Mutating a minibinder against Nuclear receptor-binding factor 2

The target is Nuclear receptor-binding factor 2 from Cytophagales, possibly a single domain of it.

Target sequence: MKISLHSEGTVNYLQCYVNDSLTSTWPLRYPVFKMVKGDVNNDGTEDLAVGVIKPTRRDPVARKRLFLFQVRNRSVIPLWLGSSLSHPMEDFSLYKSGSRYVVRSIEVEKSERYLIAEYEWFGFGLSFRKYLHRELSLDKARSLLDQ

Starting binder sequence: QSVEDLINELARFLREQRGHQGARDMAEYLEEVLNASSKSEAREILEDMQEEIPNEEIREFVEEFLEEQGRSGTLEEIKRYMSELHDFLMSFIQ

Backbone model:
């Protein structure tokens, strides 16, 4: 079972294949800047974290936002669609700690200063765990994101 | 099923949640409802909430709440219930 990003014209699609047969599609209406795979909710299947650039109802400025999807019953199902983190997000990764995945994000702390925050999936969304680092330059934050 | 039962059921579900970023996002939507100028606007905000926070308990709550309030609920009653839920969320998000 595989999830992939497929572009046709101006629209991106998340596609789920089982035995080379397309079983589900989910249209992404926004630019994508990053996609990573991992078992975000620990359900034993490969899930997908997608970085998109979109506005929200409350903030018309298009910003980097995190989408999370799972595959269940041969279908792509959204888990998280760009809701706020503790600070405005600049980048993210999925980090595997033993058998579990967590989300790590680089977030804007203040002008030209960044932090790294860690979240776990719990219940109906991401749950803040802790700040791993603060007051970083962006370059330093990117070098530490996966460590 | 009464509106108060719906609120209590959702509150029990939310109390079991830890590390509350989804609950903070929900609280922000409820704040928008408290500032709505019409039932139509309040309904739209709640419908946006259930789309943006993909969770079955929240979706069922919104659908049932709007069904119960759609025939006879006033905007003021909707805001009262959402204010109670908002206060509950803030009490344990802290």
């Amino acid at each position: 079972m595989k999830i992939s990003l497929h572009s046709e014209g101006t629209v991106n699609y998340l596609q789920c294949y089982v035995n080379d047969s397309l079983t589900s599609t989910w249209p992404l209406r926004y630019p994508v800047f990053k996609m990573v795979k991992g078992d975000v909710n620990n359900d034993g299947t490969e899930d997908l974290a997608v970085g998109v650039i979109k506005p929200t109802r409350r903030d018309p400025v298009a910003r980097k936002r995190l989408f999370l999807f799972q595959v269940r019953n041969r279908s792509v199902i959204p888990l998280w669609l760009g809701s706020s983190l503790s600070h405005p997000m600049e980048d993210f990764s999925l980090y595997k700690s033993g058998s579990r995945y967590v989300v790590r994000s680089i977030e804007v702390e203040k002008s030209e200063r960044y932090l790294i925050a860690e979240y776990e999936w719990f219940g109906f969304g991401l749950s803040f765990r802790k700040y791993l680092h603060r007051e970083l330059s962006l370059d330093k934050a990117r070098s530490l994101l996966d460590q | 099923q009464s509106v108060e039962d719906l609120i209590n059921e959702l509150a029990r579900f939310l109390r079991e949640q830890r590390g509350h970023q989804g609950a903070r996002d929900m609280a922000e939507y409820l704040e928008e409802v408290l500032n709505a100028s019409s039932k139509s606007e309040a309904r739209e905000i709640l419908e946006d909430m259930q789309e943006e926070i993909p969770n079955e308990e929240i979706r069922e709550f919104v659908e049932e709440f709007l069904e119960e309030q759609g025939r006879s609920g006033t905007l003021e009653e909707i805001k009262r219930y959402m204010s109670e839920l908002h206060d509950f969320l803030m009490s344990f998000i802290q």

All structures and effects on binding described here are computed rather than measured.

What happens when the binder takes Gln21→Val, Gly22→Leu and Ala23→Val, where a loop enters helix 2?

Prediction: Predicted affinity falls, and the starting design remains the incumbent, the best so far. Gln21 lay against target Trp80, Tyr119 and Leu126, making a backbone hydrogen bond with Leu126. The mutant cannot be placed reliably, and no single mutation can be blamed.

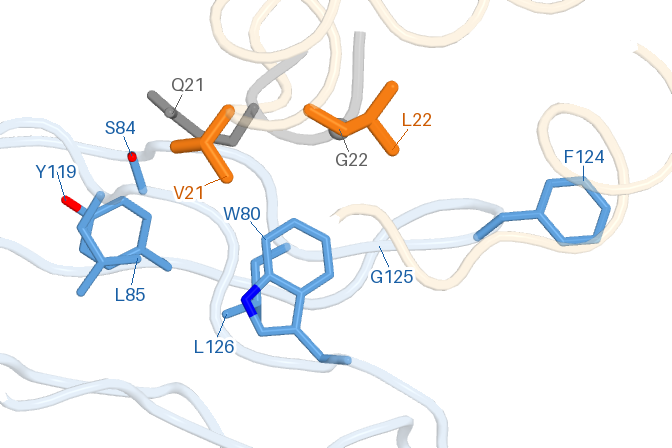
Gln21→Val and Gly22→Leu near target Trp80, Tyr119 and Leu126, with old side chains gray, new ones orange and target residues blue. Here and below, any dashes link polar atoms that lie close in one sampled model; the text goes by what most predictions agree on, which may be fewer bonds.

How does the binder fare with Leu14→Ile, Gln17→Met, Gln21→Glu and Ile58→Trp?

Prediction: The mutant is inferior by the score. Leu14 in helix 1, loop residue Gln17 and Ile58 in helix 4 all touched target Phe124. Reshaping that ring's surroundings, or bringing a charge near target Trp80 and Leu126, may explain why no dependable pose emerges.

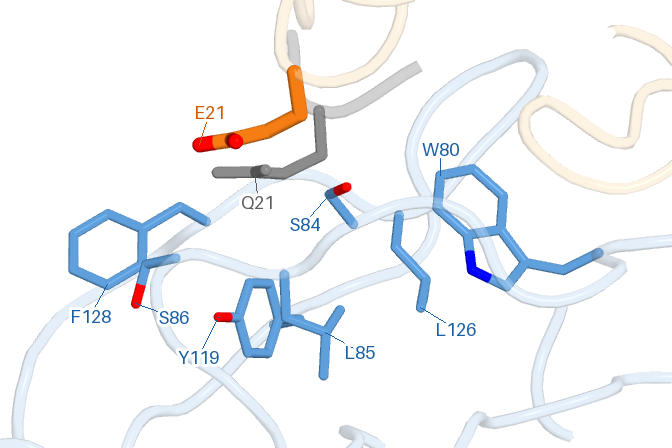
Gln21→Glu with target Trp80, Tyr119 and Leu126.

What about Ala23→Glu alone, in the binder's helix 2?

Prediction: It is predicted to be harmful. Alanine only grazed target Phe124, and with glutamate the binder's placement becomes uncertain. A carboxylate is costly to strip of water, so it probably makes a poor neighbor for that nonpolar ring.

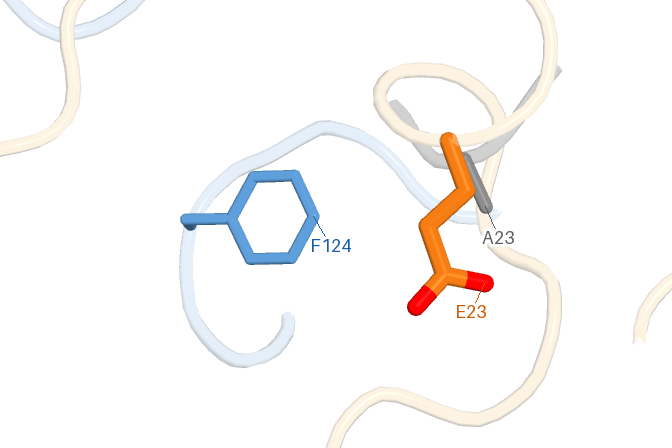
Ala23→Glu beside target Phe124.

What does Ile53→Ser do in the binder's loop after helix 3?

Prediction: Predicted binding is weaker. Isoleucine rested on target Phe124, whereas the mutant finds no convincing fit. Small, polar serine presumably cannot give the ring the same hydrophobic cover.

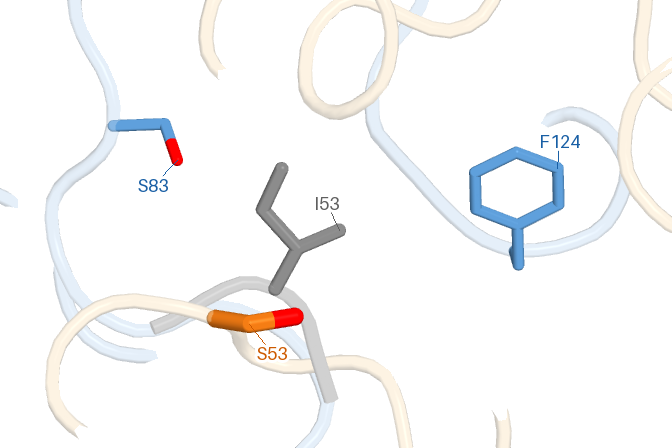
Ile53→Ser with target Ser83 and Phe124.

Does shortening an acid on the binder's helix 2, Glu28→Asp, matter?

Prediction: Predicted affinity is lower. Glu28 formed a salt bridge with target Arg58, and the mutant's pose is unresolved. Since aspartate keeps the charge, the contacts offer no clear explanation.

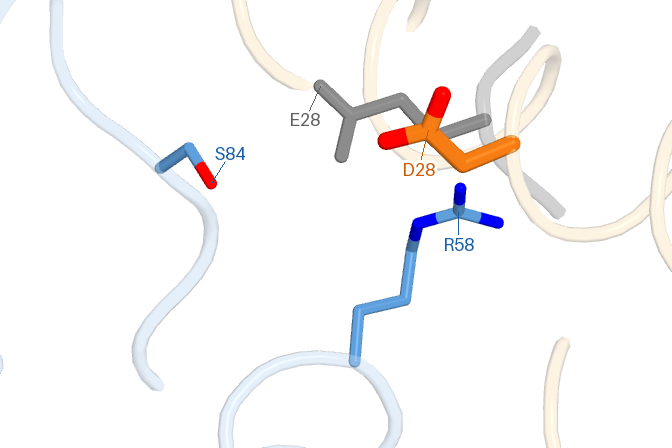
Glu28→Asp with target Arg58 and Ser84.

What follows from combining Leu14→Met, Arg18→Tyr and Glu28→Thr in the binder?

Prediction: The combination is predicted to be harmful. Leu14 touched target Phe124, loop residue Arg18 brushed target Ser127, and Glu28 paired with target Arg58. Neutral threonine cannot form that salt bridge, but without a trustworthy pose each mutation's share is unknown.

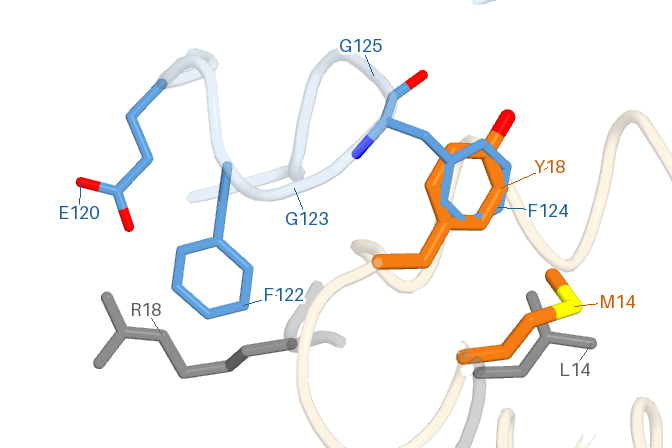
Arg18→Tyr and Leu14→Met, laid onto the earlier design's pose, near target Phe122 and Phe124.

Suppose the binder carries Gly19→Asp, Gln21→Leu, Glu28→Asp and Glu77→Asn. What then?

Prediction: The set is predicted to be harmless but no real gain, so the incumbent stays. Leu21 meets target Trp80, Leu85 and Tyr119, and Asp28 keeps the salt bridge to target Arg58. However, positions 19 and 21 lose their backbone hydrogen bonds to target Leu126, Ser127 and Phe128, and binder Tyr29 leaves Arg58. Position 77, in helix 5, has no steady contact either way. Gains and losses may cancel.

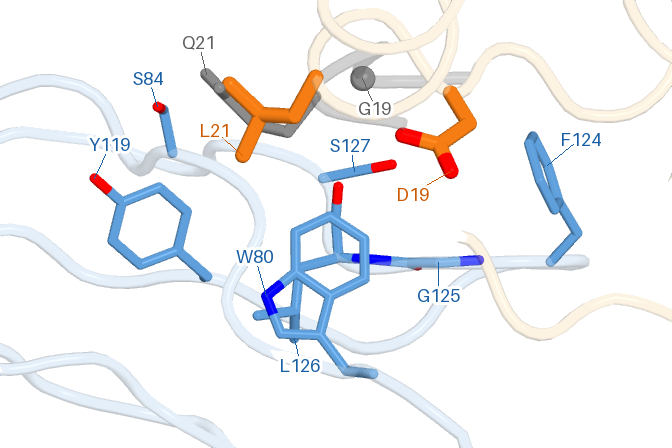
Gln21→Leu and Gly19→Asp with target Trp80, Tyr119, Leu126 and Ser127.

How do the neighboring mutations Gln17→Tyr and Arg18→Lys affect the binder?

Prediction: By the score, this mutant is inferior. Gln17 lay on target Phe124, while Arg18 scarcely reached target Ser127. Bulky tyrosine might crowd the loop, though the modelled complex is too uncertain to show it.

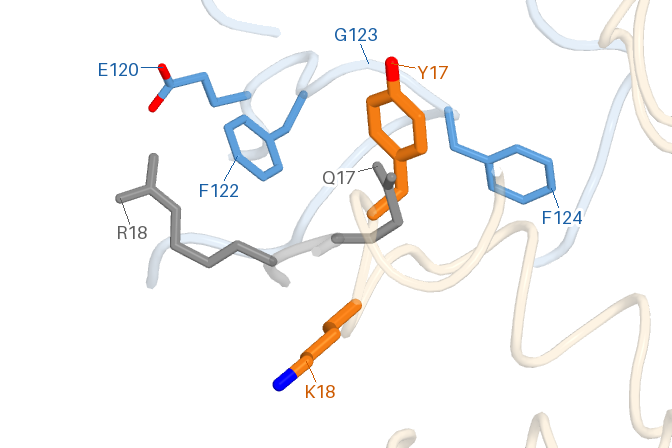
Gln17→Tyr and Arg18→Lys near target Phe122, Gly123 and Phe124.

What comes of Tyr29→Phe, Glu32→Ala and Glu52→Ser, in the binder's helices 2 and 3?

Prediction: Predicted affinity falls. Tyr29 leaned on target Arg58, Glu32 formed salt bridges with target Arg57 and Arg58, and Glu52 sat near target Lys54. No reliable arrangement is found, plausibly because acids have been removed opposite a positive surface.

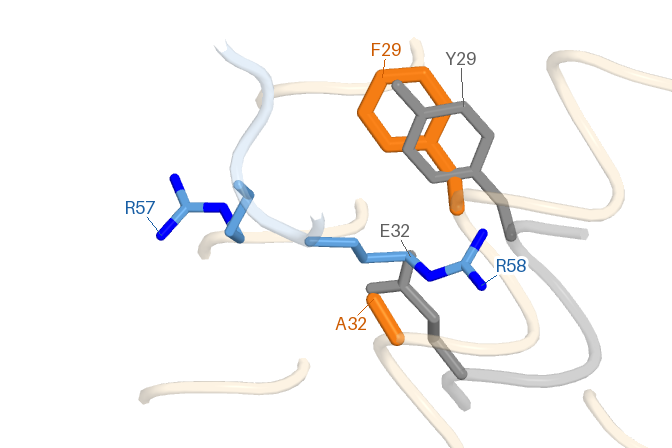
Glu32→Ala and Tyr29→Phe with target Arg57 and Arg58.

And if the binder takes Glu32→Asn with Ile53→Val?

Prediction: Weaker binding is predicted, with no settled pose. Asparagine lacks the charge that paired with target Arg57 and Arg58, and valine offers target Phe124 less surface than isoleucine did. Either could be responsible.

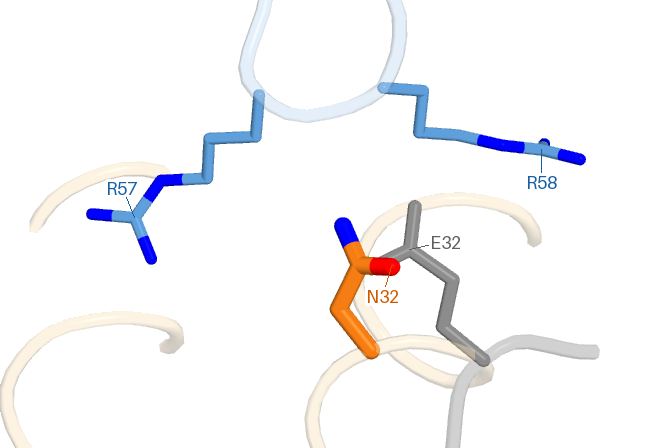
Glu32→Asn with target Arg57 and Arg58.

What does Glu32→Asp do to the binder on its own?

Prediction: Predicted affinity rises, and this mutant becomes the incumbent. Asp32 keeps the salt bridges to target Arg57 and Arg58 while shifting its packing from Arg58 to Arg57. Target Arg58 loses binder Tyr29 but gains a salt bridge with binder Glu31 and a hydrogen bond to the backbone of binder Glu28. The shorter acid seems to let the arginines settle better against helix 2.

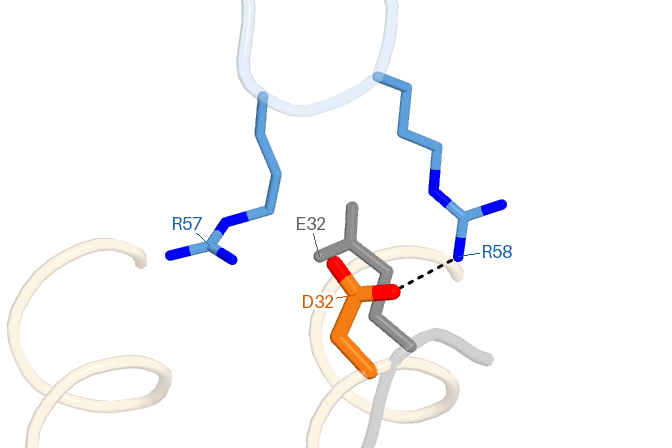
Glu32→Asp with target Arg57 and Arg58.

With Asp32 in place, how does the binder respond to Gln21→Met, Ala23→Phe and Phe92→Leu?

Prediction: The mutant is superior by the score, and all three mutations carry forward. Met21 keeps glutamine's contacts and adds target Leu85, while Phe23 presses on target Phe124, which alanine hardly reached. Binder Arg18 gains target Phe122, and binder His20 loses target Phe124 and Gly125. Position 92, in helix 5, makes no steady contact, so fuller hydrophobic packing at 21 and 23 is the likelier cause, though neither is tested alone.

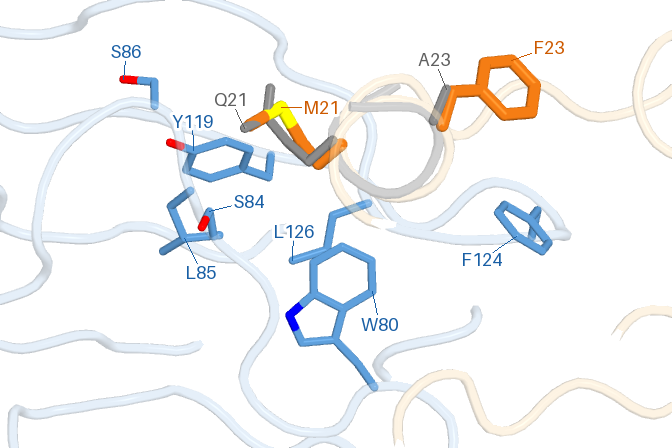
Gln21→Met and Ala23→Phe with target Trp80, Leu85, Tyr119, Phe124 and Leu126.

What is the effect of Phe23→Leu and Glu51→Gln on this binder?

Prediction: Predicted affinity is lower. Leu23 only skims target Phe124, and position 51 in helix 3 stays marginal to target Leu81. Binder His20 gains contacts, but binder Leu14, Arg18 and Met21 stop packing against target Phe124, Phe122 and Leu126, respectively. This suggests that the larger aromatic side chain fills position 23 better.

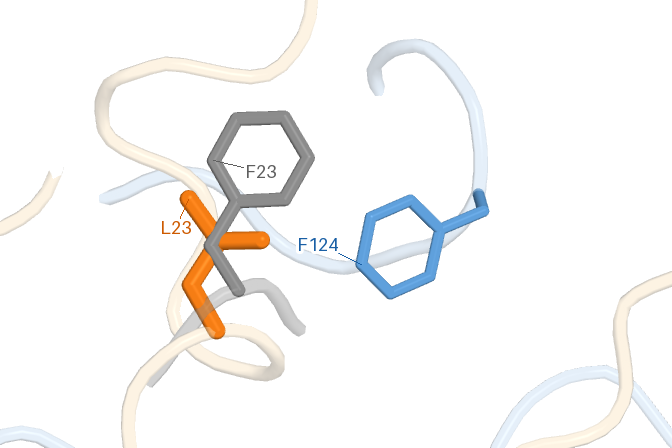
Phe23→Leu beside target Phe124.

What if Glu28→Asp returns, now with Ile45→Val in the binder's helix 3?

Prediction: The pair is predicted to be helpful and joins the incumbent. Asp28 makes a salt bridge to target Arg58 that Glu28 no longer made, and Val45 touches target Arg57 as isoleucine did. Binder Asp25 trades target Ser83 for hydrogen bonds to target Trp80 and Ser84, while binder Met21 leaves Trp80. Glu28→Asp alone was unfavorable in the starting design, so its effect appears to depend on the surrounding sequence, or Val45 supplies the gain.

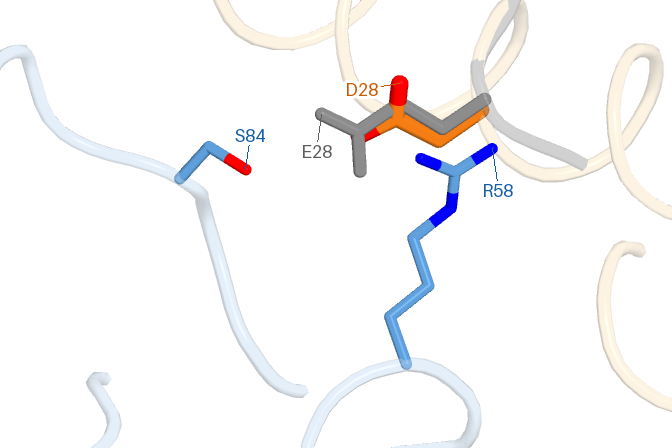
Glu28→Asp near target Arg58 and Ser84.

Where do Asp25→Glu in helix 2 and Glu51→Leu leave the binder?

Prediction: Its predicted binding is weaker. Glu25 bonds to target Ser83 instead of Trp80 and Ser84, and Leu51 still hardly meets target Leu81. Binder Met21 and Pro54 gain packing, but binder Glu52 loses a backbone bond with target Leu81, and binder Ile53 leaves target Trp80. The longer acid may fit this polar spot less well.

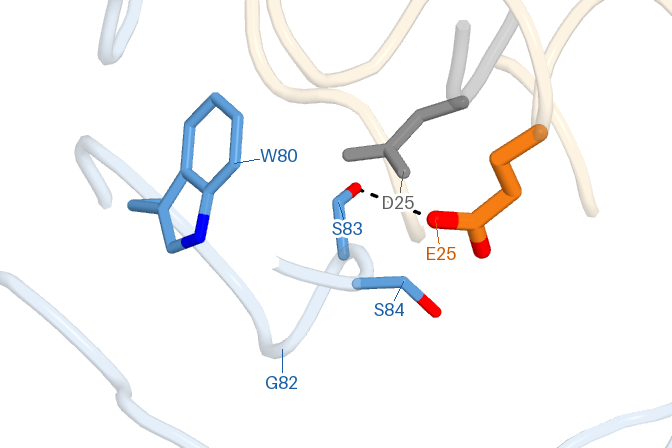
Asp25→Glu with target Trp80, Ser83 and Ser84.

How do two valines in the binder's loop, Gln17→Val and His20→Val, turn out?

Prediction: Predicted affinity falls sharply. Val17 touches target Phe122 as well as Phe124, and Val20 touches target Gly125, but His20's backbone bond with target Leu126 disappears. Binder Arg18 also loses target Phe122 and its backbone bond to target Ser127, and binder Leu14 leaves Phe124. Valine branches close to the backbone and may bend the loop out of register with the target strand.

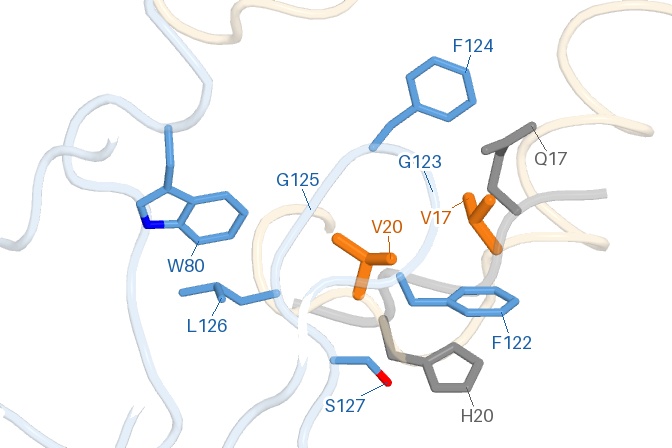
His20→Val and Gln17→Val with target Phe122, Phe124, Gly125 and Leu126.

What happens to the binder with Gly19→Lys, His20→Pro, Asp48→Glu and Ile93→Leu?

Prediction: Predicted binding is stronger, and all four are kept. Where glycine made only glancing contacts, Lys19 lies against target Phe128 and pairs with its backbone. Pro20 gives up the backbone bond to target Leu126, Glu48 preserves the salt bridge to target Arg57, and position 93 has no steady contact. Binder Gln17 gains a bond to the backbone of target Phe124, and binder Met21 regains target Trp80, although binder Asp25, Glu52 and Ile53 each lose an interaction. Replacing glycine and adding proline may stiffen the loop in a useful shape, but no mutation is isolated.

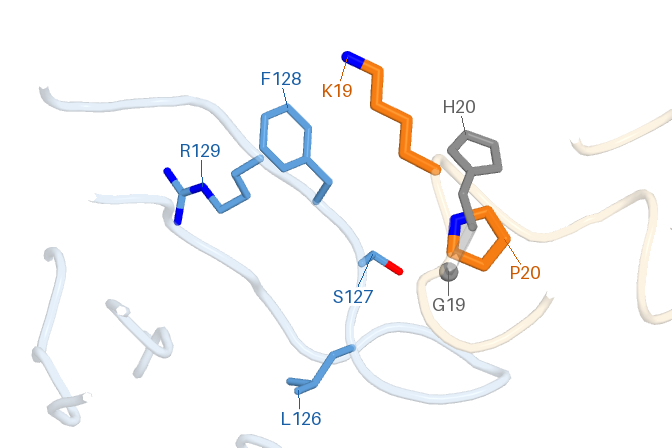
Gly19→Lys and His20→Pro near target Leu126, Ser127 and Phe128, with the old binder laid onto the new pose.

This mutant is the overall best, far superior to the starting design by the score, and its interface is predicted with confidence.

Final binder sequence: QSVEDLINELARFLREQRKPMGFRDMADYLEDVLNASSKSEAREVLEEMQEEIPNEEIREFVEEFLEEQGRSGTLEEIKRYMSELHDFLMSLLQ

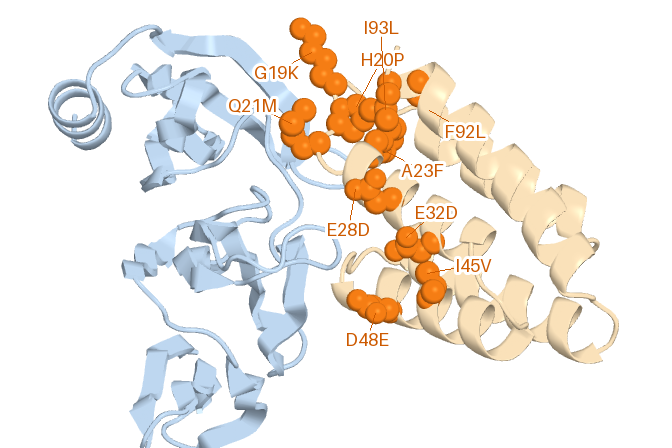
The whole final complex, with the target pale blue, the binder pale orange and side chains that differ from the start as orange spheres.

So what does this target want from a binder? The predictions favor enclosing target Phe124 with hydrophobic side chains, here binder Phe13, Phe23, Ile53 and Ile58, while binder Gln17 and Asn55 hydrogen-bond to its backbone. They favor a binder loop at positions 18 to 21 whose backbone bonds to the target strand from Leu126 to Phe128, with flexible, nonpolar Met21 reaching target Trp80, Leu85 and Tyr119. Binder Pro54 covers target Pro78, Leu79 and Leu81.

The predictions also favor acids at binder positions 28, 31, 32 and 48 around target Arg57 and Arg58, with aspartate preferred at 32. Binder Glu52 pairs with target Lys54, and the short binder Asp25 suits target Ser84.

The clearest things to avoid in the binder are glutamate at 23 and serine at 53. Combined mutants also caution against a neutral residue at 32, leucine at 23, glutamate at 25 and especially valines at 17 and 20. Even a conservative mutation such as Glu28→Asp needs judging afresh in each design that carries it.